# Antibody substitutions against UDP-3-O-[3-hydroxymyristoyl] glucosamine N-acyltransferase

The target is UDP-3-O-[3-hydroxymyristoyl] glucosamine N-acyltransferase from Bacteroidota, its residues written without a prefix: MVIEDHVDIGAACTIDRGVTADTRIGYGSKLDNQIQIGHDTVLGKKCLIASQAGIAGCVVVEDEVVIWGQAGVKSGITIAKGTELFAQSGLGHSTDANKAYFGSPAGEAREKFKELAYIRKIPEILKSIKK

The starting antibody Fv, numbered sequentially along its heavy (H:) and light (L:) chains: VH: EVQLQQSGAELVRPGASVKLSCTASGFTSKNYIMHWVKQRPEQGLEWIGRIVSVTGATRYAPKFQDKATITADTSSNTAYLQLSSLTSEDTAVYYCTRYYYRGNKLEEYWGQGTTLTVSS VL: DIQMTQTTSSLSASLGDRVTISCRASQDINNILNWYQQKPDGTVKLLIYYATTLASGVPSRFSGSGSGTDYSLTISNLEQEDIATYFCQQALVLPSTFGGGTKLEIK

Structure prediction before any mutation:
Amino acid sequence: MVIEDHVDIGAACTIDRGVTADTRIGYGSKLDNQIQIGHDTVLGKKCLIASQAGIAGCVVVEDEVVIWGQAGVKSGITIAKGTELFAQSGLGHSTDANKAYFGSPAGEAREKFKELAYIRKIPEILKSIKK
Amino acid sequence: EVQLQQSGAELVRPGASVKLSCTASGFTSKNYIMHWVKQRPEQGLEWIGRIVSVTGATRYAPKFQDKATITADTSSNTAYLQLSSLTSEDTAVYYCTRYYYRGNKLEEYWGQGTTLTVSS
Amino acid sequence: DIQMTQTTSSLSASLGDRVTISCRASQDINNILNWYQQKPDGTVKLLIYYATTLASGVPSRFSGSGSGTDYSLTISNLEQEDIATYFCQQALVLPSTFGGGTKLEIK
């Protein structure tokens, strides 16, 4: 595990050591309280990780990324330079640079279940529109 | 009571530099982003750039990359906008804004604005 | 850069009216859109973020709607204090960009 200069790490953070490579926290990055950093994850320079964010294993977080509080990041993805992940969002895929990402907070359950049901019908719908 | 207090109006000559300030009070969050915004009557609002409070990381709009420098002094809760090589196109009102999350709610506040006049 | 367009630059309405202000983005901005109120004295306040979420302390007569490239701010029961210029802003991609503004007057 490597922690570079001018890194701040808040209370009750958990940082898993590397399995195949070092877990790293880059120069000038600031971690608030109760943050999880998964194994083999690399944080770049000057990242802000706000309270209760969870970053899974084998994630690459490039320089100057902002991850707001209670956000989650799936394992194995790259968060491109200058990405901003909004509070309580869940990120499941790699990002483009200098973009904001927002995953919806919980919505009314009935409406959310309708959305899932519509998604399951996409293959059937595609068949009906083929010529 | 949260407040962003900007420095007073400036009258400066072309070619000079100026440093505008924005001082925060009443805020308890240490994690925030400060933005600077330029307003001219015919061109509306233009985003200049931002600074992340605790890291000092900055981002600029391309047209301001060689014009503006954003800095912060966390001990005095003050952010600065320095504008160089001033021309009449820099005559505008300049706003600072500050945003952060309290839980999942976004909180954003604006300063009162600083009028900059560039005149020979 | 993502261009934000407010085609109505000026709008007059009576007290108590329902007013809708439109904003269009040059590409899909995924509801990462803010609405601001600028009073005649220059004071600026966030009204709406995430296209539909009301900011703290903002009266419920303000609401936001829209998706994709087309967004709206609605003011119901127009009050004298609502005399202002209203701006939309996309915050999806840096550099962030603003609409040209819609000035609202009470006749």

All structures and effects on binding described here are computed estimates, and none has been tested in an experiment.

## The CDR-H2 and CDR-H3 loops

Problem: Is the H:A57K variant predicted to bind the target more strongly?

Solution: No, it is predicted to bind more weakly. In CDR-H2, H:A57 rests against target K46 and E64. Lysine forms a salt bridge with E64 but leaves K46, while H:K30 loses its bridge to D32 and H:R59 loses contact with K81. A long, positive side chain may fit poorly beside K46, costing more than the new charge pair returns.

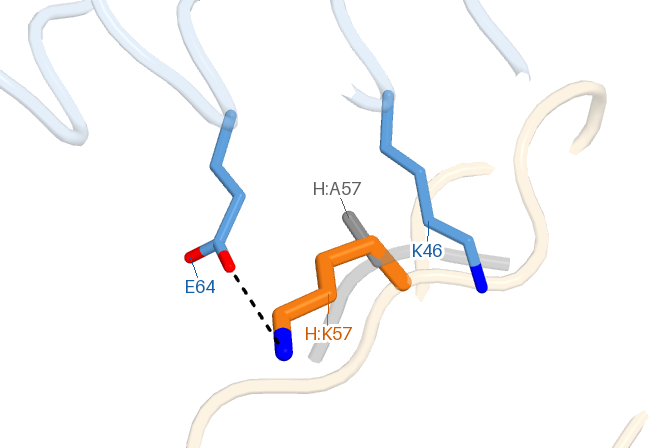
H:A57K beside target K46 and E64, with the old side chain in gray, the new one in orange and target residues in blue. These views use one predicted model apiece and draw its polar contacts as dashes; some don't hold up in repeat predictions, and the text doesn't count them.

Problem: Could H:T58N boost the binder's affinity?

Solution: No, modeled binding stays about level. Threonine and asparagine both only graze target E64, so this CDR-H2 position probably contributes little. The starting design remains the parent sequence.

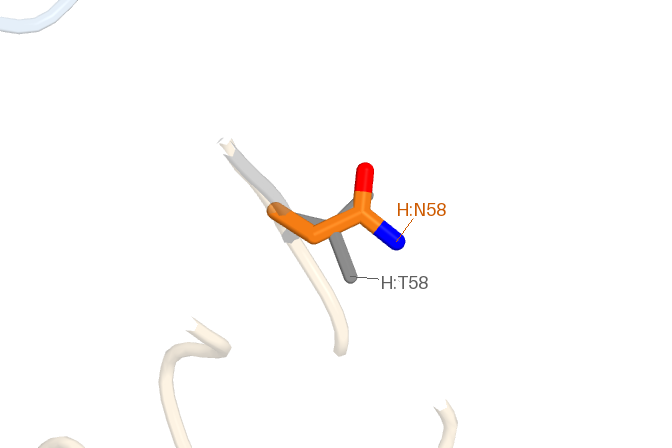
H:T58N, with no target residue near enough to be drawn.

Problem: Can you tell me whether H:V54R compromises binding?

Solution: It doesn't; it strengthens predicted binding. Valine at this CDR-H2 position lies against target K30. Arginine keeps that contact and adds a salt bridge to D8, while nearby H:V52 gains contact with V66. Arginine's length probably lets its stem pack while its charged tip reaches the acid. This variant becomes the parent sequence.

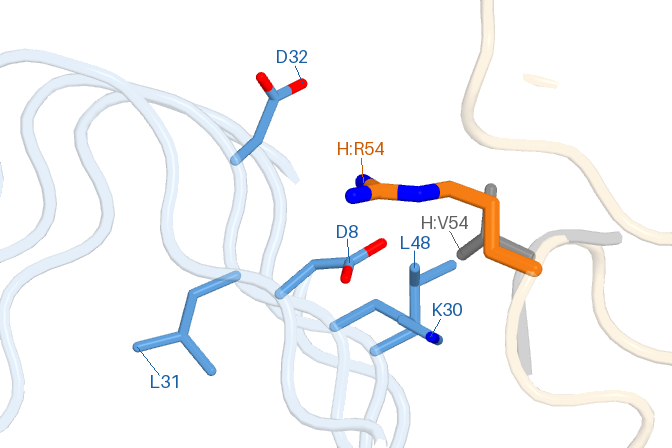
H:V54R with target D8, K30, L31, D32 and L48.

Problem: Briefly, what does H:Y100N do to binding?

Solution: It has little predicted effect. H:Y100 in CDR-H3 leans on target W68, which the smaller asparagine hardly reaches. This particular ring contact therefore seems dispensable, though the substitution is not carried forward.

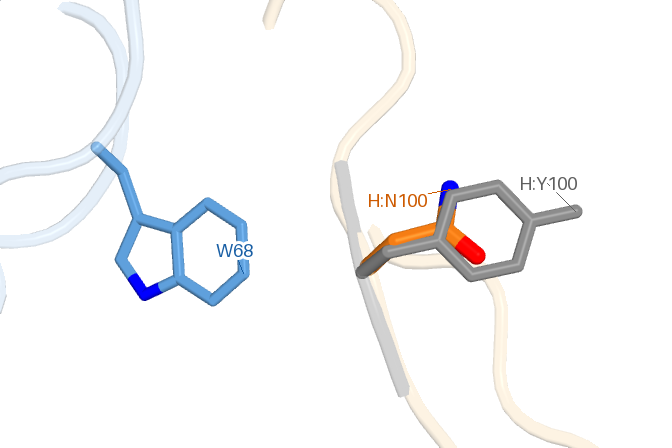
H:Y100N beside target W68.

Problem: Is a variant with H:R54K and H:T55K predicted to bind more strongly?

Solution: No, it is predicted to bind far more weakly. H:K54 still touches target K30 but, despite its positive charge, makes no bridge to D8. H:T55 nestles among K30, K46 and L48, whereas its replacement finds no lasting contact. The contacts of H:V52 with V66 and H:A57 with K46 also disappear. Repulsion from the target's lysines may unsettle CDR-H2, but this step cannot separate the two substitutions, and both are dropped.

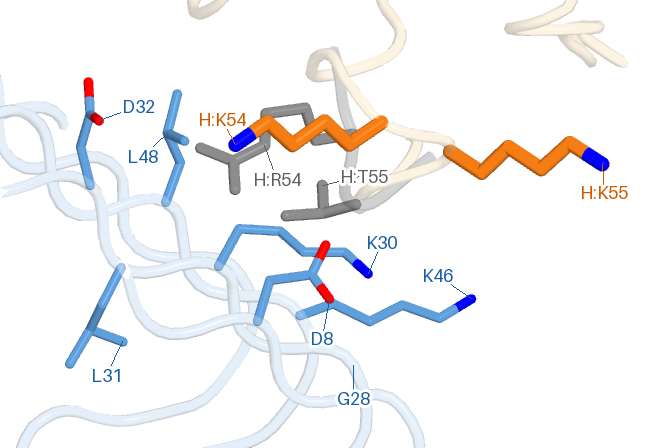
H:R54K and H:T55K with target residues including D8, K30, K46 and L48.

## The light-chain loops and their heavy-chain partners

Problem: Could H:Y101A with L:I32V boost affinity?

Solution: No, the pair sharply reduces predicted binding. H:Y101 in CDR-H3 spans target W68, F86 and A87, while alanine reaches only W68. L:I32 in CDR-L1 meets F86 and A100, while valine merely brushes F86. The salt bridge from H:R50 to E84 is also lost. Shrinking both side chains probably leaves the hydrophobic surface around F86 poorly covered, and the parent sequence stands.

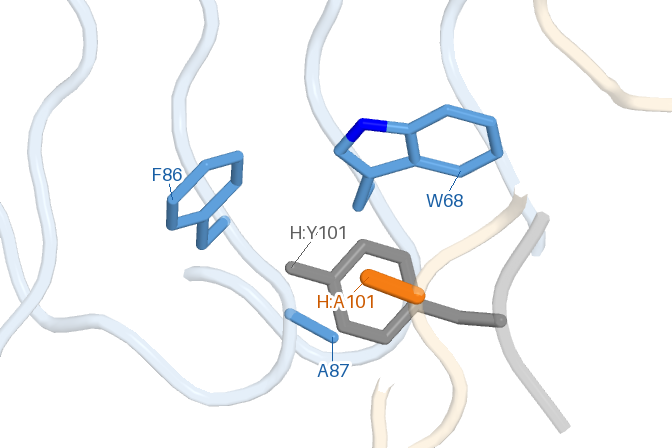
H:Y101A with target W68, F86 and A87.

Problem: Do L:L92F and L:V93L compromise binding?

Solution: They don't; modeled binding is stronger. In CDR-L3, L:F92 preserves the backbone hydrogen bond to target A100 and adds packing against K99. L:L93 touches both N98 and K99, where valine meets only K99. The larger nonpolar side chains plausibly cover more of this target loop, although neither is tested alone. Both enter the parent sequence.

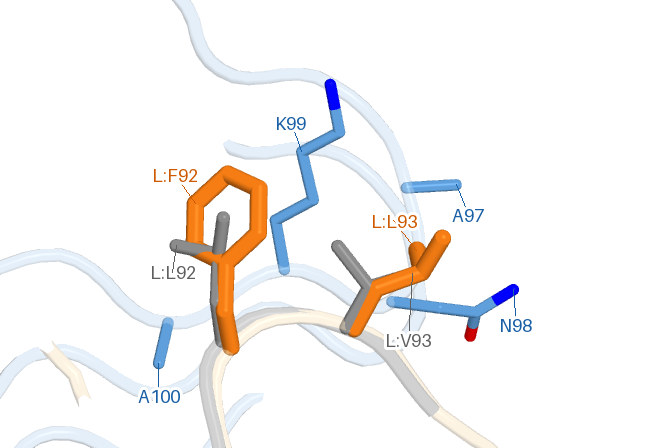
L:L92F and L:V93L along target A97, N98, K99 and A100.

Problem: In brief, how do H:N31Y and L:L94D affect binding?

Solution: They are predicted to impair it. H:N31 in CDR-H1 hydrogen-bonds to target D32 and touches L48; tyrosine lies against K30, D32 and L48 without that bond. In CDR-L3, L:D94 loses the backbone hydrogen bond that leucine makes with N98. The bridges from H:R54 to D8 and H:R50 to E84 go too, as does the contact of H:V52 with V66. Extra packing apparently fails to replace these interactions. Either substitution could be responsible, and neither is kept.

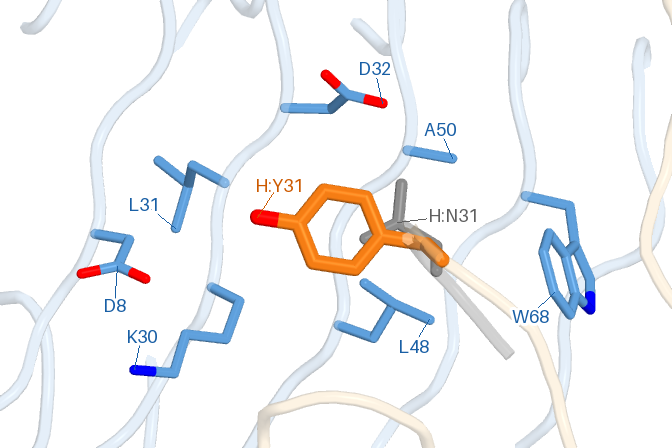
H:N31Y with target residues including K30, D32 and L48.

## The heavy chain around target W68 and E84

Problem: Is a variant with H:Y101R and H:G103P expected to bind more strongly?

Solution: No, its predicted binding is comparable. H:R101 still lies against target W68 and F86, and trades contact with A87 for a salt bridge to E84. H:P103 settles onto A87 and Q88, which glycine only skims, but H:N104 leaves Q88. Gains and losses in CDR-H3 may cancel, and the parent sequence is unchanged.

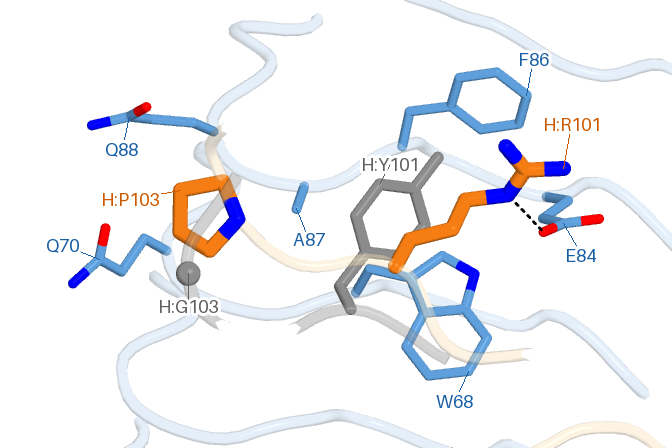
H:Y101R and H:G103P with target residues including W68, E84, F86, A87 and Q88.

Problem: Could H:R102V with H:K105E raise affinity?

Solution: No, computed binding stays about level. Neither CDR-H3 position holds a steady contact with the target before or after, which probably explains why so large a change in charge is tolerated. The pair is set aside.

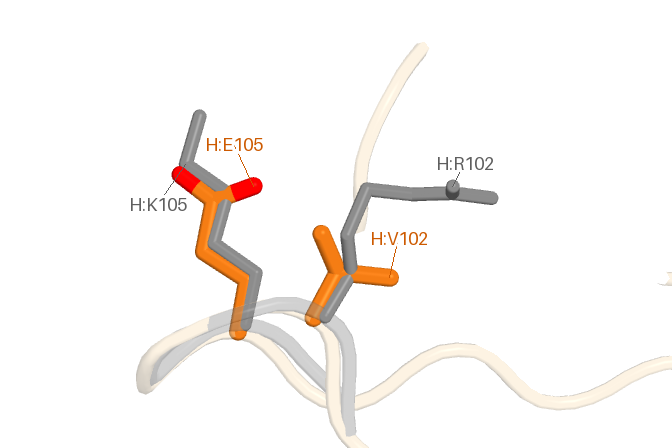
H:R102V and H:K105E, with no target residue close enough to show.

Problem: Can you tell me whether H:R50Y compromises binding?

Solution: Predicted binding is essentially intact. H:R50 in CDR-H2 forms a salt bridge with target E84, while tyrosine makes no persistent contact. The bridge thus seems optional, and its loss alone is unlikely to explain the earlier setbacks in which it breaks. The parent sequence keeps arginine.

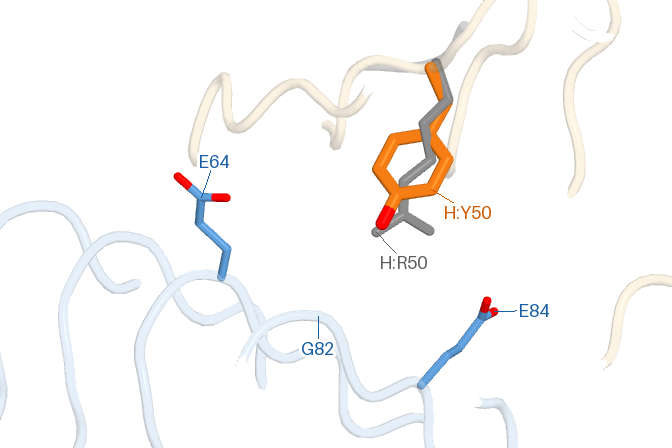
H:R50Y near target E64, G82 and E84.

Problem: Briefly, what does H:Y32M do to binding?

Solution: It impairs modeled binding. H:Y32 in CDR-H1 only grazes target W68, and methionine has no stable target contact. H:V52 loses V66, yet H:N31 gains packing with W68, and H:R59 with E64 and K81. These contacts do not clearly explain the decline; the ring may help shape its own loop. Tyrosine stays.

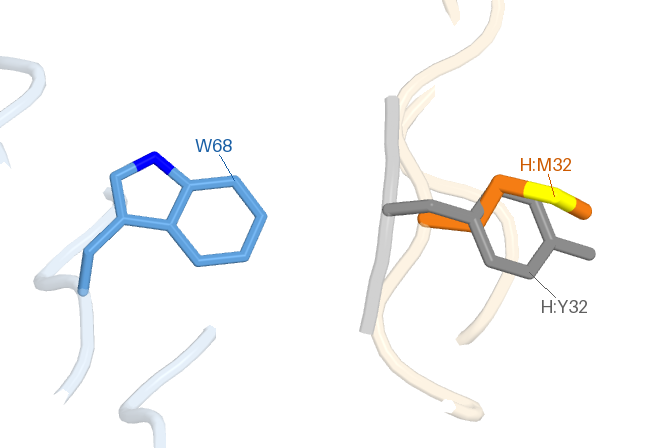
H:Y32M near target W68.

## The surface around target F86 and F102

Problem: Is a variant with H:Y101F and L:Y50K predicted to bind more strongly?

Solution: Yes, its predicted binding is stronger. H:F101 covers target W68, F86 and A87 as tyrosine does, and L:K50 in CDR-L2 retains the contacts with F86 and F102. The additions are in CDR-L1, where L:N31 and L:I32 now reach F102. Removing a hydroxyl may suit the nonpolar patch, or the slimmer lysine may let its neighbors approach; this step isolates neither effect. Both substitutions join the parent sequence.

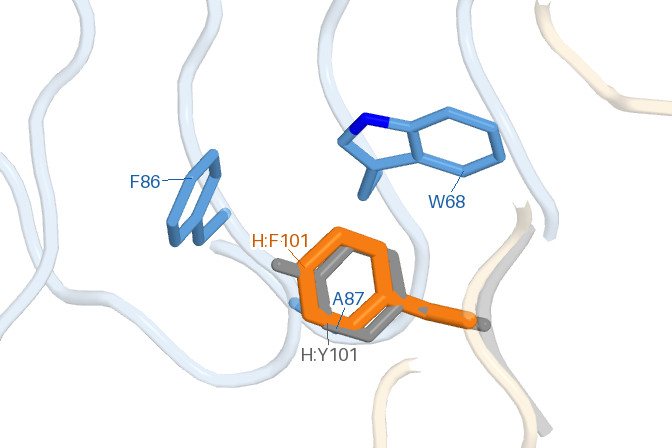
H:Y101F with target W68, F86 and A87.

Problem: Could L:N31Y with L:F92S boost affinity?

Solution: No, binding is expected to stay about level. L:Y31 touches target F102 just as asparagine does. L:S92 gives up packing with K99 but keeps the backbone hydrogen bond to A100. Either the ring of L:F92 matters little or the new tyrosine offsets its loss. Neither substitution is adopted.

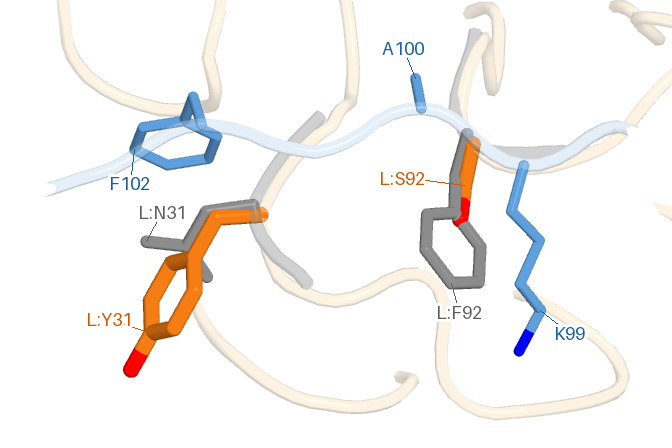
L:F92S and L:N31Y with target K99, A100 and F102.

## The whole interface

The best design carries H:V54R, H:Y101F, L:Y50K, L:L92F and L:V93L. It is predicted to bind far better than the start, and its interface is modeled with confidence.

Its sequence: VH: EVQLQQSGAELVRPGASVKLSCTASGFTSKNYIMHWVKQRPEQGLEWIGRIVSRTGATRYAPKFQDKATITADTSSNTAYLQLSSLTSEDTAVYYCTRYYFRGNKLEEYWGQGTTLTVSS VL: DIQMTQTTSSLSASLGDRVTISCRASQDINNILNWYQQKPDGTVKLLIYKATTLASGVPSRFSGSGSGTDYSLTISNLEQEDIATYFCQQAFLLPSTFGGGTKLEIK

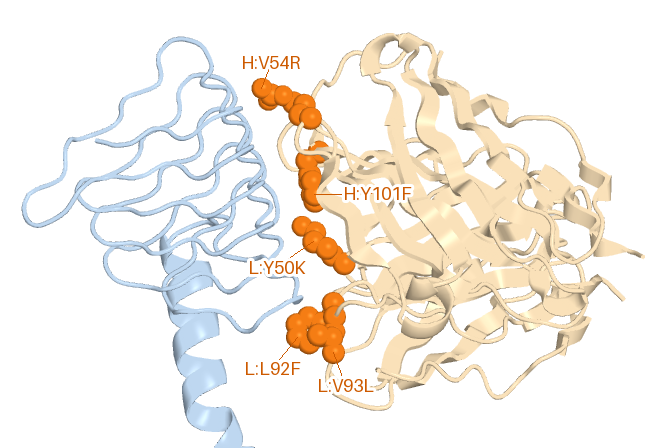
The final complex, with the target in pale blue, the binder in pale orange and side chains that differ from the start as orange spheres.

Over the target's aromatic residues W68, F86 and F102, the predictions favor side chains with ample nonpolar surface: H:F101, L:I32 and the stem of L:K50, alongside the unvaried H:I33. Along target N98 to A100, they favor a CDR-L3 that keeps its backbone hydrogen bonds, with leucines at L:93 and L:94. The side chain at L:92 seems more negotiable.

On the charged side, the clearest preference is arginine at H:54, reaching target D8. The favored designs also keep compact H:T55 and H:A57 beside K46, a hydrogen bond from H:N31 to D32, and tyrosine at H:32. H:K30 and H:R59 supply salt bridges to D32 and E64, though neither is varied.

The predictions argue against lysine at H:57, paired lysines at H:54 and H:55, shrinking H:101 and L:32 together, and combining H:N31Y with L:L94D. The changes tried at H:50, H:58, H:100, H:102 and H:105 make little modeled difference. A new salt bridge appears most useful when the packing around it survives.